A glutamate on a helical face of the target, Aquaporin Z from Streptococcus, draws hydrogen bonds from several side chains of the starting nanobody. Beside it lies a hydrophobic patch of leucines, an alanine and a phenylalanine, edged by polar residues. Nothing here rests on binding measurements: the structures and effects are all predicted.

The target sequence, possibly only part of the protein: MKEFLMEKIQTSQPYTNAELAWLLENIGHPVPAIRDELVYASFCHIFLEGLVTREQAQSLLQFSQETSPLSLESSTLK

The starting nanobody: EVQLVESGGGLVQAGGSLRLSCVASGIISSNSNLAWYRQPPGNERDWVATIYGVIAGAADSVKGRFTVSRDNAKNTLYLQMNSLEPEDTATYYCWDHHRRIWGQGTLVTVSS

Numbering runs sequentially along each chain and follows no antibody scheme. The binder's Tyr37, Thr50 and His97 hydrogen-bond to that glutamate, Glu25, while its framework Trp47 rests against target Ala21, Trp22 and Glu25. From CDR2, Ile55 sits among the target's leucines and Tyr52 lies against its Phe63. Each variant is compared with the parent sequence, the best design at that point.

Arginine in place of Val54, in the binder's CDR2, decreases predicted affinity. Valine lies against target Glu55 and Gln56, with its backbone hydrogen-bonded to Asn17 and Ser59. The variant cannot be placed reliably, so we can only infer that a long, charged side chain disturbs this close-fitting stretch, despite the acid nearby.

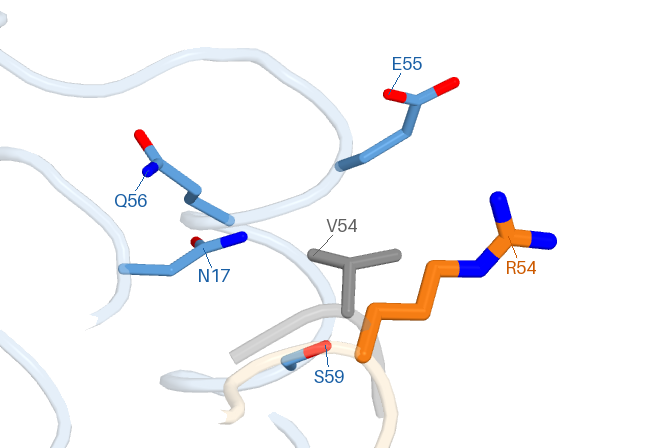
Arginine in place of Val54, with the old side chain gray, the new one orange, and target Asn17, Glu55, Gln56 and Ser59 blue. In every panel, a dashed line is a polar contact in that particular model; a bond that most other predictions lack is treated as absent in the text.

With lysine in place of Gly53, the binder is expected to grip about as tightly as the parent sequence. Glycine only grazes target Ser59, whereas lysine lies against both Ser59 and Gln62. The neighboring binder Tyr52 gives up its hold on Gln62, however, so gain and loss may cancel. Glycine stays.

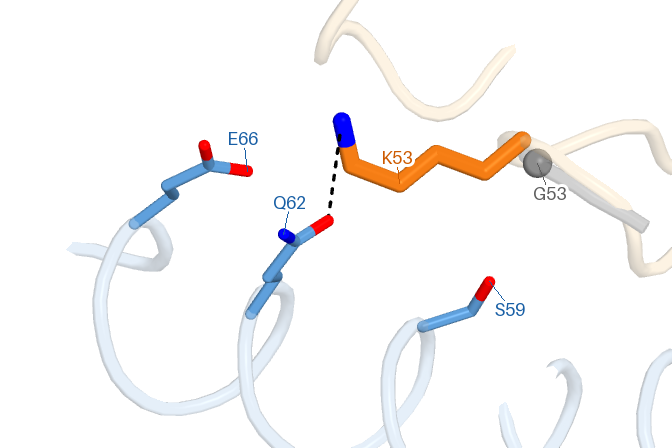
Lysine in place of Gly53, beside target Ser59, Gln62 and Glu66.

Valine in place of Gly57, also in CDR2, leaves the modelled complex about as stable as before. Glycine brushes target Ala18 and Ala21; valine meets Leu24 and Glu25 as the whole binder shifts. Binder Tyr37 loses its hydrogen bond to Glu25, and Trp47 leaves target Ala21 and Trp22. This looks like an even trade, and it is not kept.

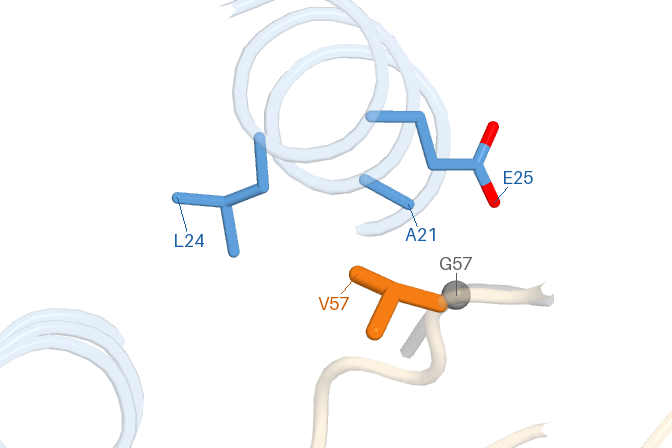
Valine in place of Gly57, with the old binder laid onto the new pose, near target Ala21, Leu24 and Glu25.

Versus the parent sequence, tyrosine in place of Asn33 in CDR1 is predicted to bind better. Asparagine touches only target Phe63. Tyrosine keeps that contact, extends across Leu24 and Glu25, and hydrogen-bonds to both the backbone and side chain of Glu25. A ring tipped with a hydroxyl seems well suited to a spot where hydrophobic surface meets an acid. This variant becomes the parent sequence.

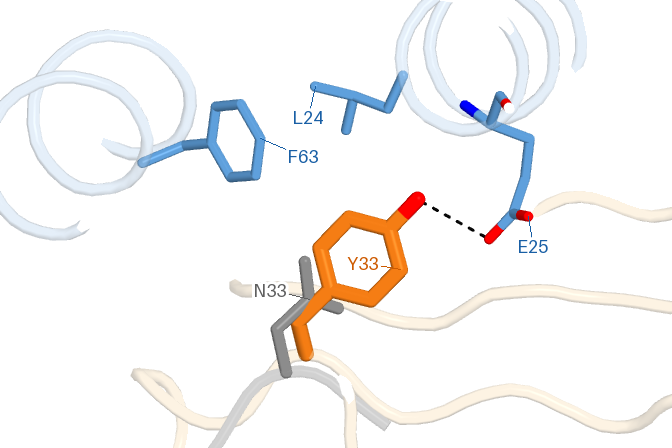
Tyrosine in place of Asn33, with target Leu24, Glu25 and Phe63.

Leucine in place of the binder's Ile55 severely compromises computed affinity. Isoleucine nestles among target Leu20, Ala21, Leu24, Ser59 and Leu60. Leucine loses Leu60 and picks up the polar Asn17 and Gln56, while binder Tyr33 and Thr50 stop packing against target Glu25. The two side chains are isomers, so the position of the branch probably matters, and isoleucine is retained.

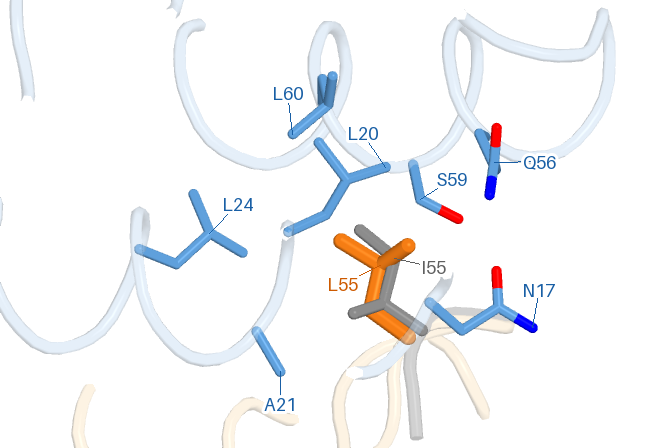
Leucine in place of Ile55, among target residues including Leu20, Ala21, Leu24 and Leu60.

Within the binder's CDR3, lysine in place of His97 increases predicted affinity. In the parent sequence, which now carries Tyr33, histidine no longer bonds to target Glu25 and only skims Phe63. Lysine packs against that ring, plausibly through its flexible methylene chain, and no salt bridge appears. The mutation is carried forward alongside Tyr33.

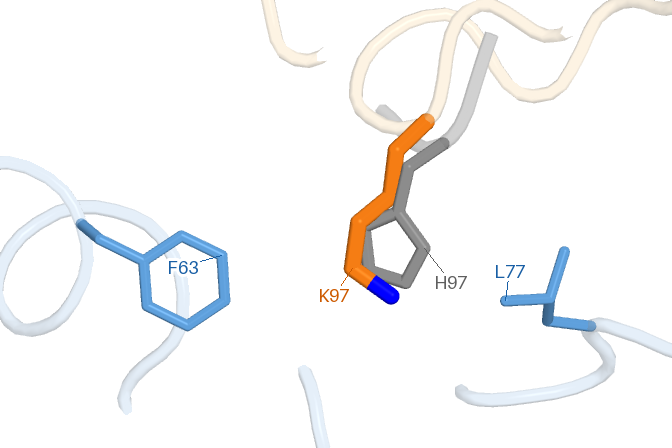
Lysine in place of His97, with target Phe63 and Leu77.

Once asparagine is put back in place of Tyr33, the binder is expected to grip far more loosely than the parent sequence. Position 33 retains target Phe63 but loses Leu24 and Glu25, and binder Lys97 comes off Phe63 too. Tyrosine may therefore help seat the lysine as well as making its own contacts, and it stays.

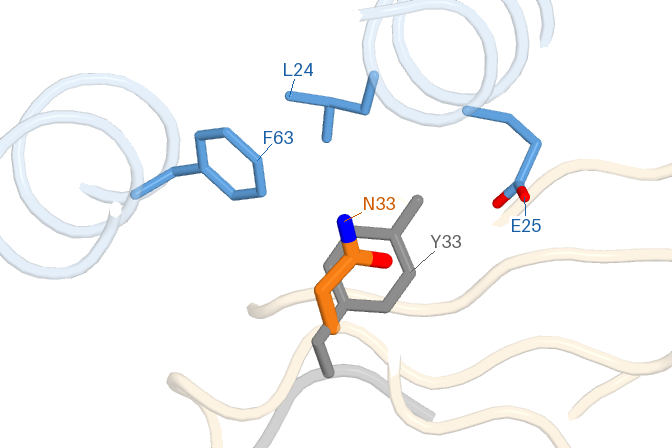
Asparagine in place of Tyr33, with target Leu24, Glu25 and Phe63.

Phenylalanine in place of Trp95 in CDR3 destabilizes the modelled complex. Neither ring touches the target consistently, but the contacts around target Glu25 rearrange: binder Tyr33 loses its packing there and its bond to the side chain, while Lys97 gains a salt bridge and Trp47 a hydrogen bond. Tryptophan, which is kept, may support the binding residues from behind.

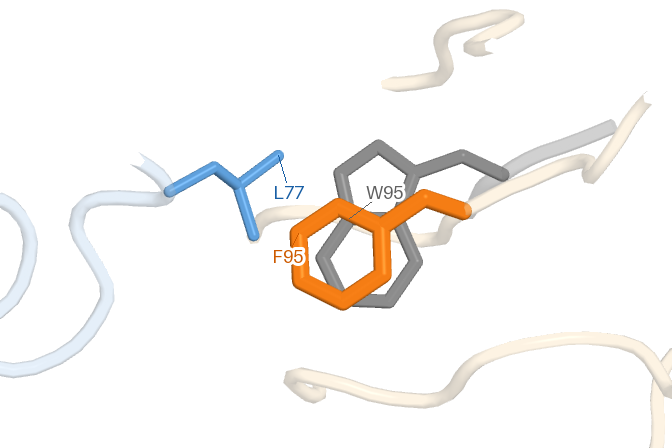
Phenylalanine in place of Trp95, with target Leu77.

Compared with the parent sequence, threonine in place of Ile55 is predicted to bind far worse. There is no trustworthy pose from which to read new contacts. Threonine branches as isoleucine does but is shorter and polar, so it presumably serves the target's Leu20, Leu24 and Leu60 poorly. The mutation is dropped.

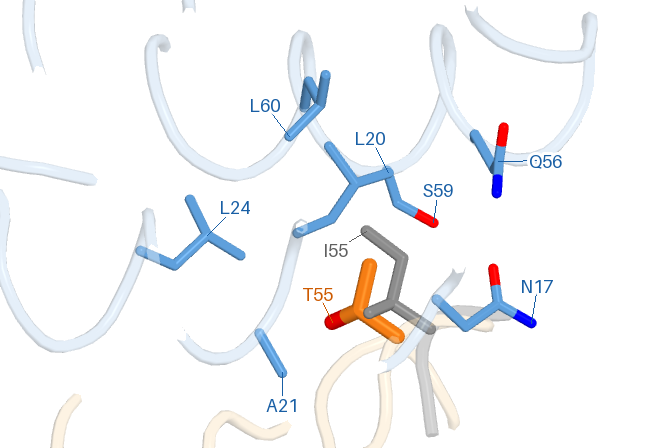
Threonine in place of Ile55, with target residues including Leu20, Leu24, Ser59 and Leu60.

Methionine in place of Ala58 in CDR2 compromises predicted affinity. Alanine lightly touches target Ala18, whereas methionine finds no lasting partner, and binder Trp47 loses contact with target Ala21. The added bulk seems to unsettle a neighbor for little return, and alanine remains.

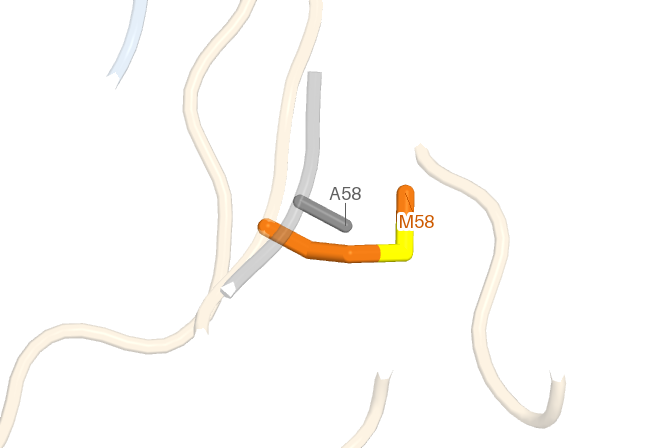
Methionine in place of Ala58, with no target residue close enough to draw.

Glutamate in place of the binder's Tyr33 sharply decreases computed affinity. It still reaches target Leu24 and Phe63, but a negative charge now sits close to Glu25, where tyrosine made hydrogen bonds. Repulsion is a likely contributor, and binder Lys97 also loses its contact with Phe63. The parent sequence stands.

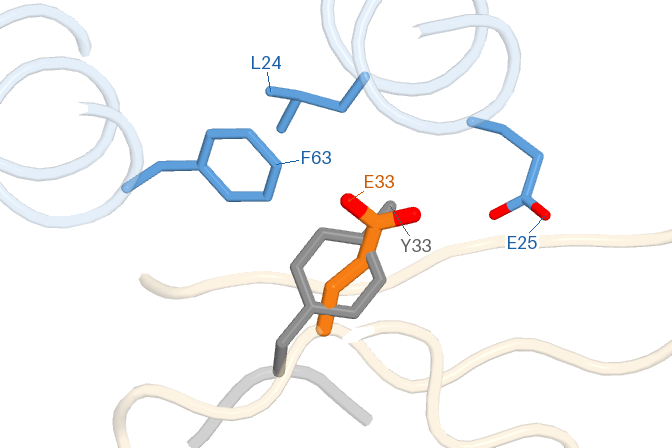
Glutamate in place of Tyr33, with target Leu24, Glu25 and Phe63.

With tyrosine in place of Gly57, the binder is expected to hold the target far more loosely. Glycine sits just within reach of target Asn17, Ala18 and Ala21, and the variant finds no convincing pose. Valine was accommodated here with a shift of the binder, so a large ring probably exceeds the available room. Glycine is retained.

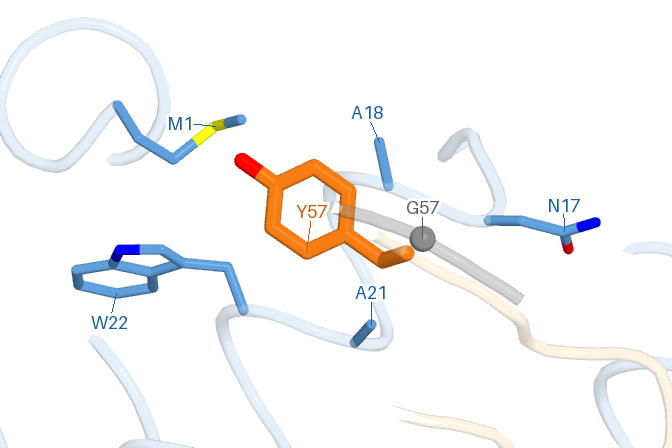
Tyrosine in place of Gly57, with target Met1, Asn17, Ala18, Ala21 and Trp22.

Isoleucine in place of Ser30 in CDR1 destabilizes the predicted complex and is set aside. Serine makes glancing contact with target Gln62, while isoleucine makes no steady contact at all. Next door, binder Asn31 loses its hydrogen bond to Gln62, and packing around target Glu25 thins, suggesting that the loop sits less well.

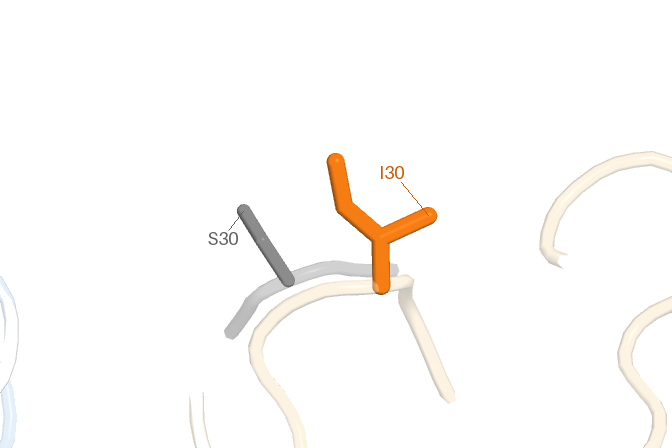
Isoleucine in place of Ser30, with no target residue near enough to show.

Versus the parent sequence, methionine in place of Gly57 is computed to bind far worse. Its placement is too uncertain to say what replaces glycine's light contact with target Asn17, Ala18 and Ala21. Flexibility apparently does not make a large side chain acceptable so near the helix, and glycine stays.

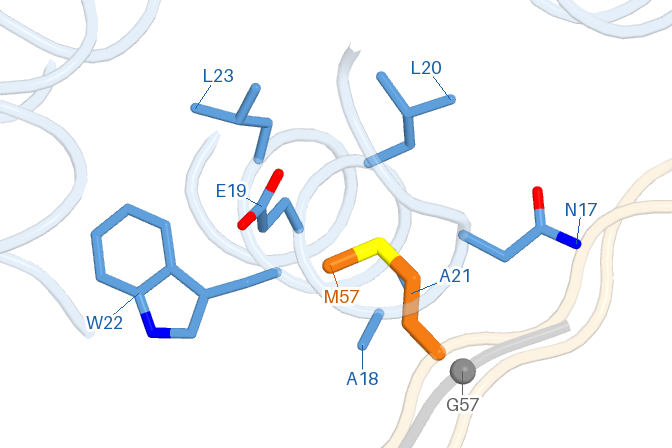
Methionine in place of Gly57, with the variant laid onto the earlier design's pose, beside target Asn17 through Leu23.

Histidine in place of Arg100 in CDR3 essentially spares predicted affinity. Neither residue holds a contact with the target, which fits the indifference to size and charge. The parent sequence keeps arginine.

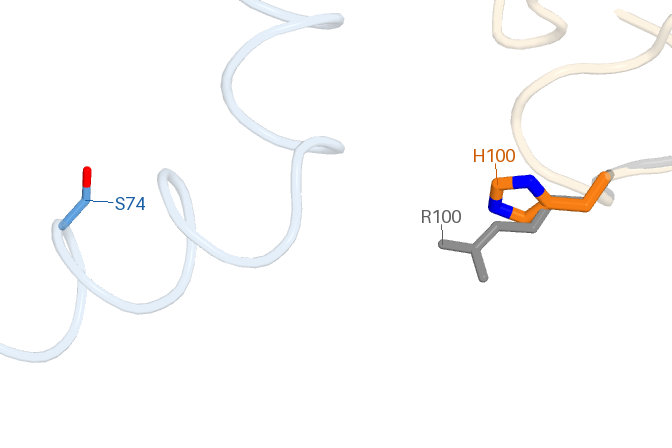
Histidine in place of Arg100, with target Ser74.

Within the binder, valine in place of Tyr33 decreases modelled affinity. Valine gives target Phe63 a hydrophobic partner but falls short of Leu24 and Glu25. Binder Lys97 gains hydrogen bonds to the target backbone at Glu25 and Ile27, apparently too little to compensate, and the mutation is not kept.

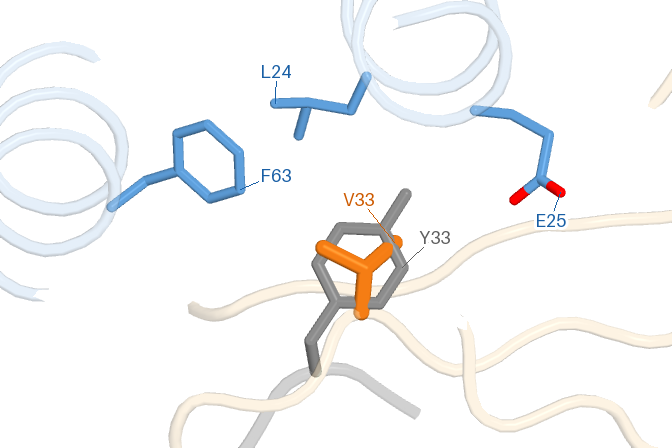
Valine in place of Tyr33, with target Leu24, Glu25 and Phe63.

Once arginine stands in place of Tyr52 in CDR2, the predicted grip is far looser. Tyrosine lies against target Gln62 and Phe63 and hydrogen-bonds to Gln62, Glu66 and the Phe63 backbone. Arginine still touches Phe63 and bonds to the backbone of target Ser59, but forms no salt bridge with Glu66. Binder Tyr33 also loses much of its hold, so the two rings may work together. Tyr52 stays.

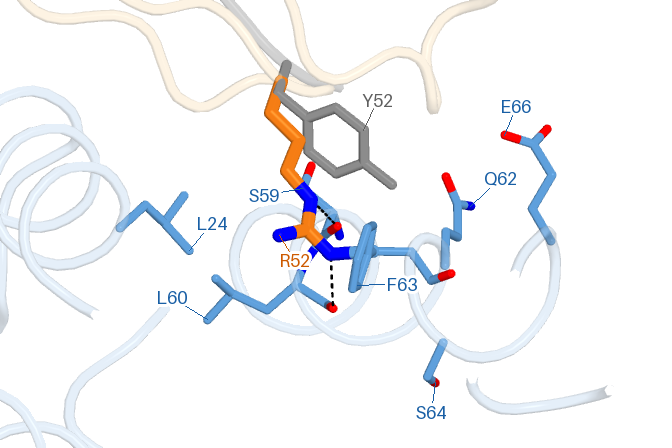
Arginine in place of Tyr52, with target residues including Ser59, Gln62, Phe63 and Glu66.

Arginine in place of the binder's Lys97 leaves the computed stability of the complex about the same. It preserves the packing against target Phe63 and adds a hydrogen bond to the Leu24 backbone, while binder Asn31 loses packing against target Gln62. Either long, basic side chain seems to serve, and lysine remains.

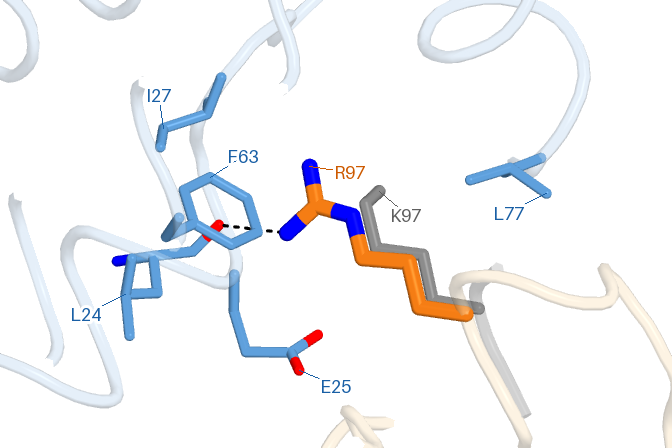
Arginine in place of Lys97, with target Leu24, Glu25, Ile27, Phe63 and Leu77.

Against the parent sequence, glutamine in place of Tyr33 is predicted to bind worse. Glutamine touches target Leu24 and hydrogen-bonds to its backbone and to Glu25, but loses tyrosine's packing against Glu25 and Phe63. Polar contacts apparently cannot make up for the ring's broad surface, and tyrosine is retained.

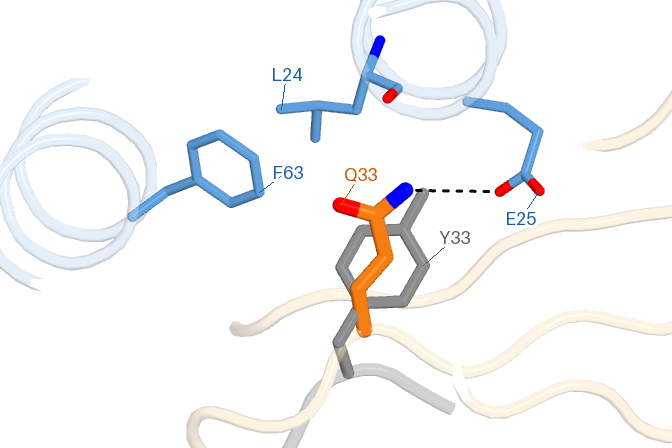
Glutamine in place of Tyr33, with target Leu24, Glu25 and Phe63.

The best design overall carries tyrosine in place of Asn33 and lysine in place of His97. It is predicted to bind far better than the starting nanobody, with moderate confidence in the modelled interface.

Its sequence: EVQLVESGGGLVQAGGSLRLSCVASGIISSNSYLAWYRQPPGNERDWVATIYGVIAGAADSVKGRFTVSRDNAKNTLYLQMNSLEPEDTATYYCWDKHRRIWGQGTLVTVSS

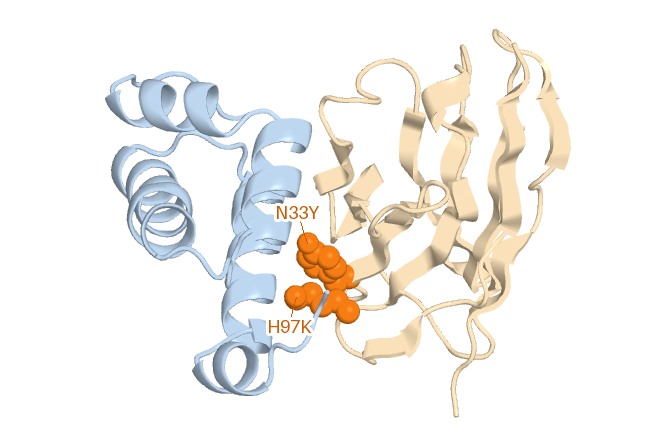
The final complex, with the target pale blue, the binder pale orange, and the binder's Tyr33 and Lys97 side chains as orange spheres.

The predictions favor a binder built around Tyr33, Tyr52 and Ile55. At position 33 they favor a ring with a hydrogen-bond donor, spanning target Leu24, Glu25 and Phe63, since every alternative tried covers only part of that surface. At 52, tyrosine joins packing against target Phe63 to hydrogen bonds with Gln62 and Glu66. At 55, the target's leucine patch appears to want both the hydrophobicity and the shape of isoleucine. Binder position 97 suits lysine or arginine lying against Phe63. The binder's Tyr37, Trp47 and Thr50 complete the contacts around target Glu25, though no variant tests them directly.

The same predictions favor keeping the binder's Val54, small residues at 30, 57 and 58, and Trp95, even though it makes no steady contact. They argue against an acid facing target Glu25, arginine at binder position 52 or 54, and bulk where CDR2 passes close to the target's Ala18 and Ala21.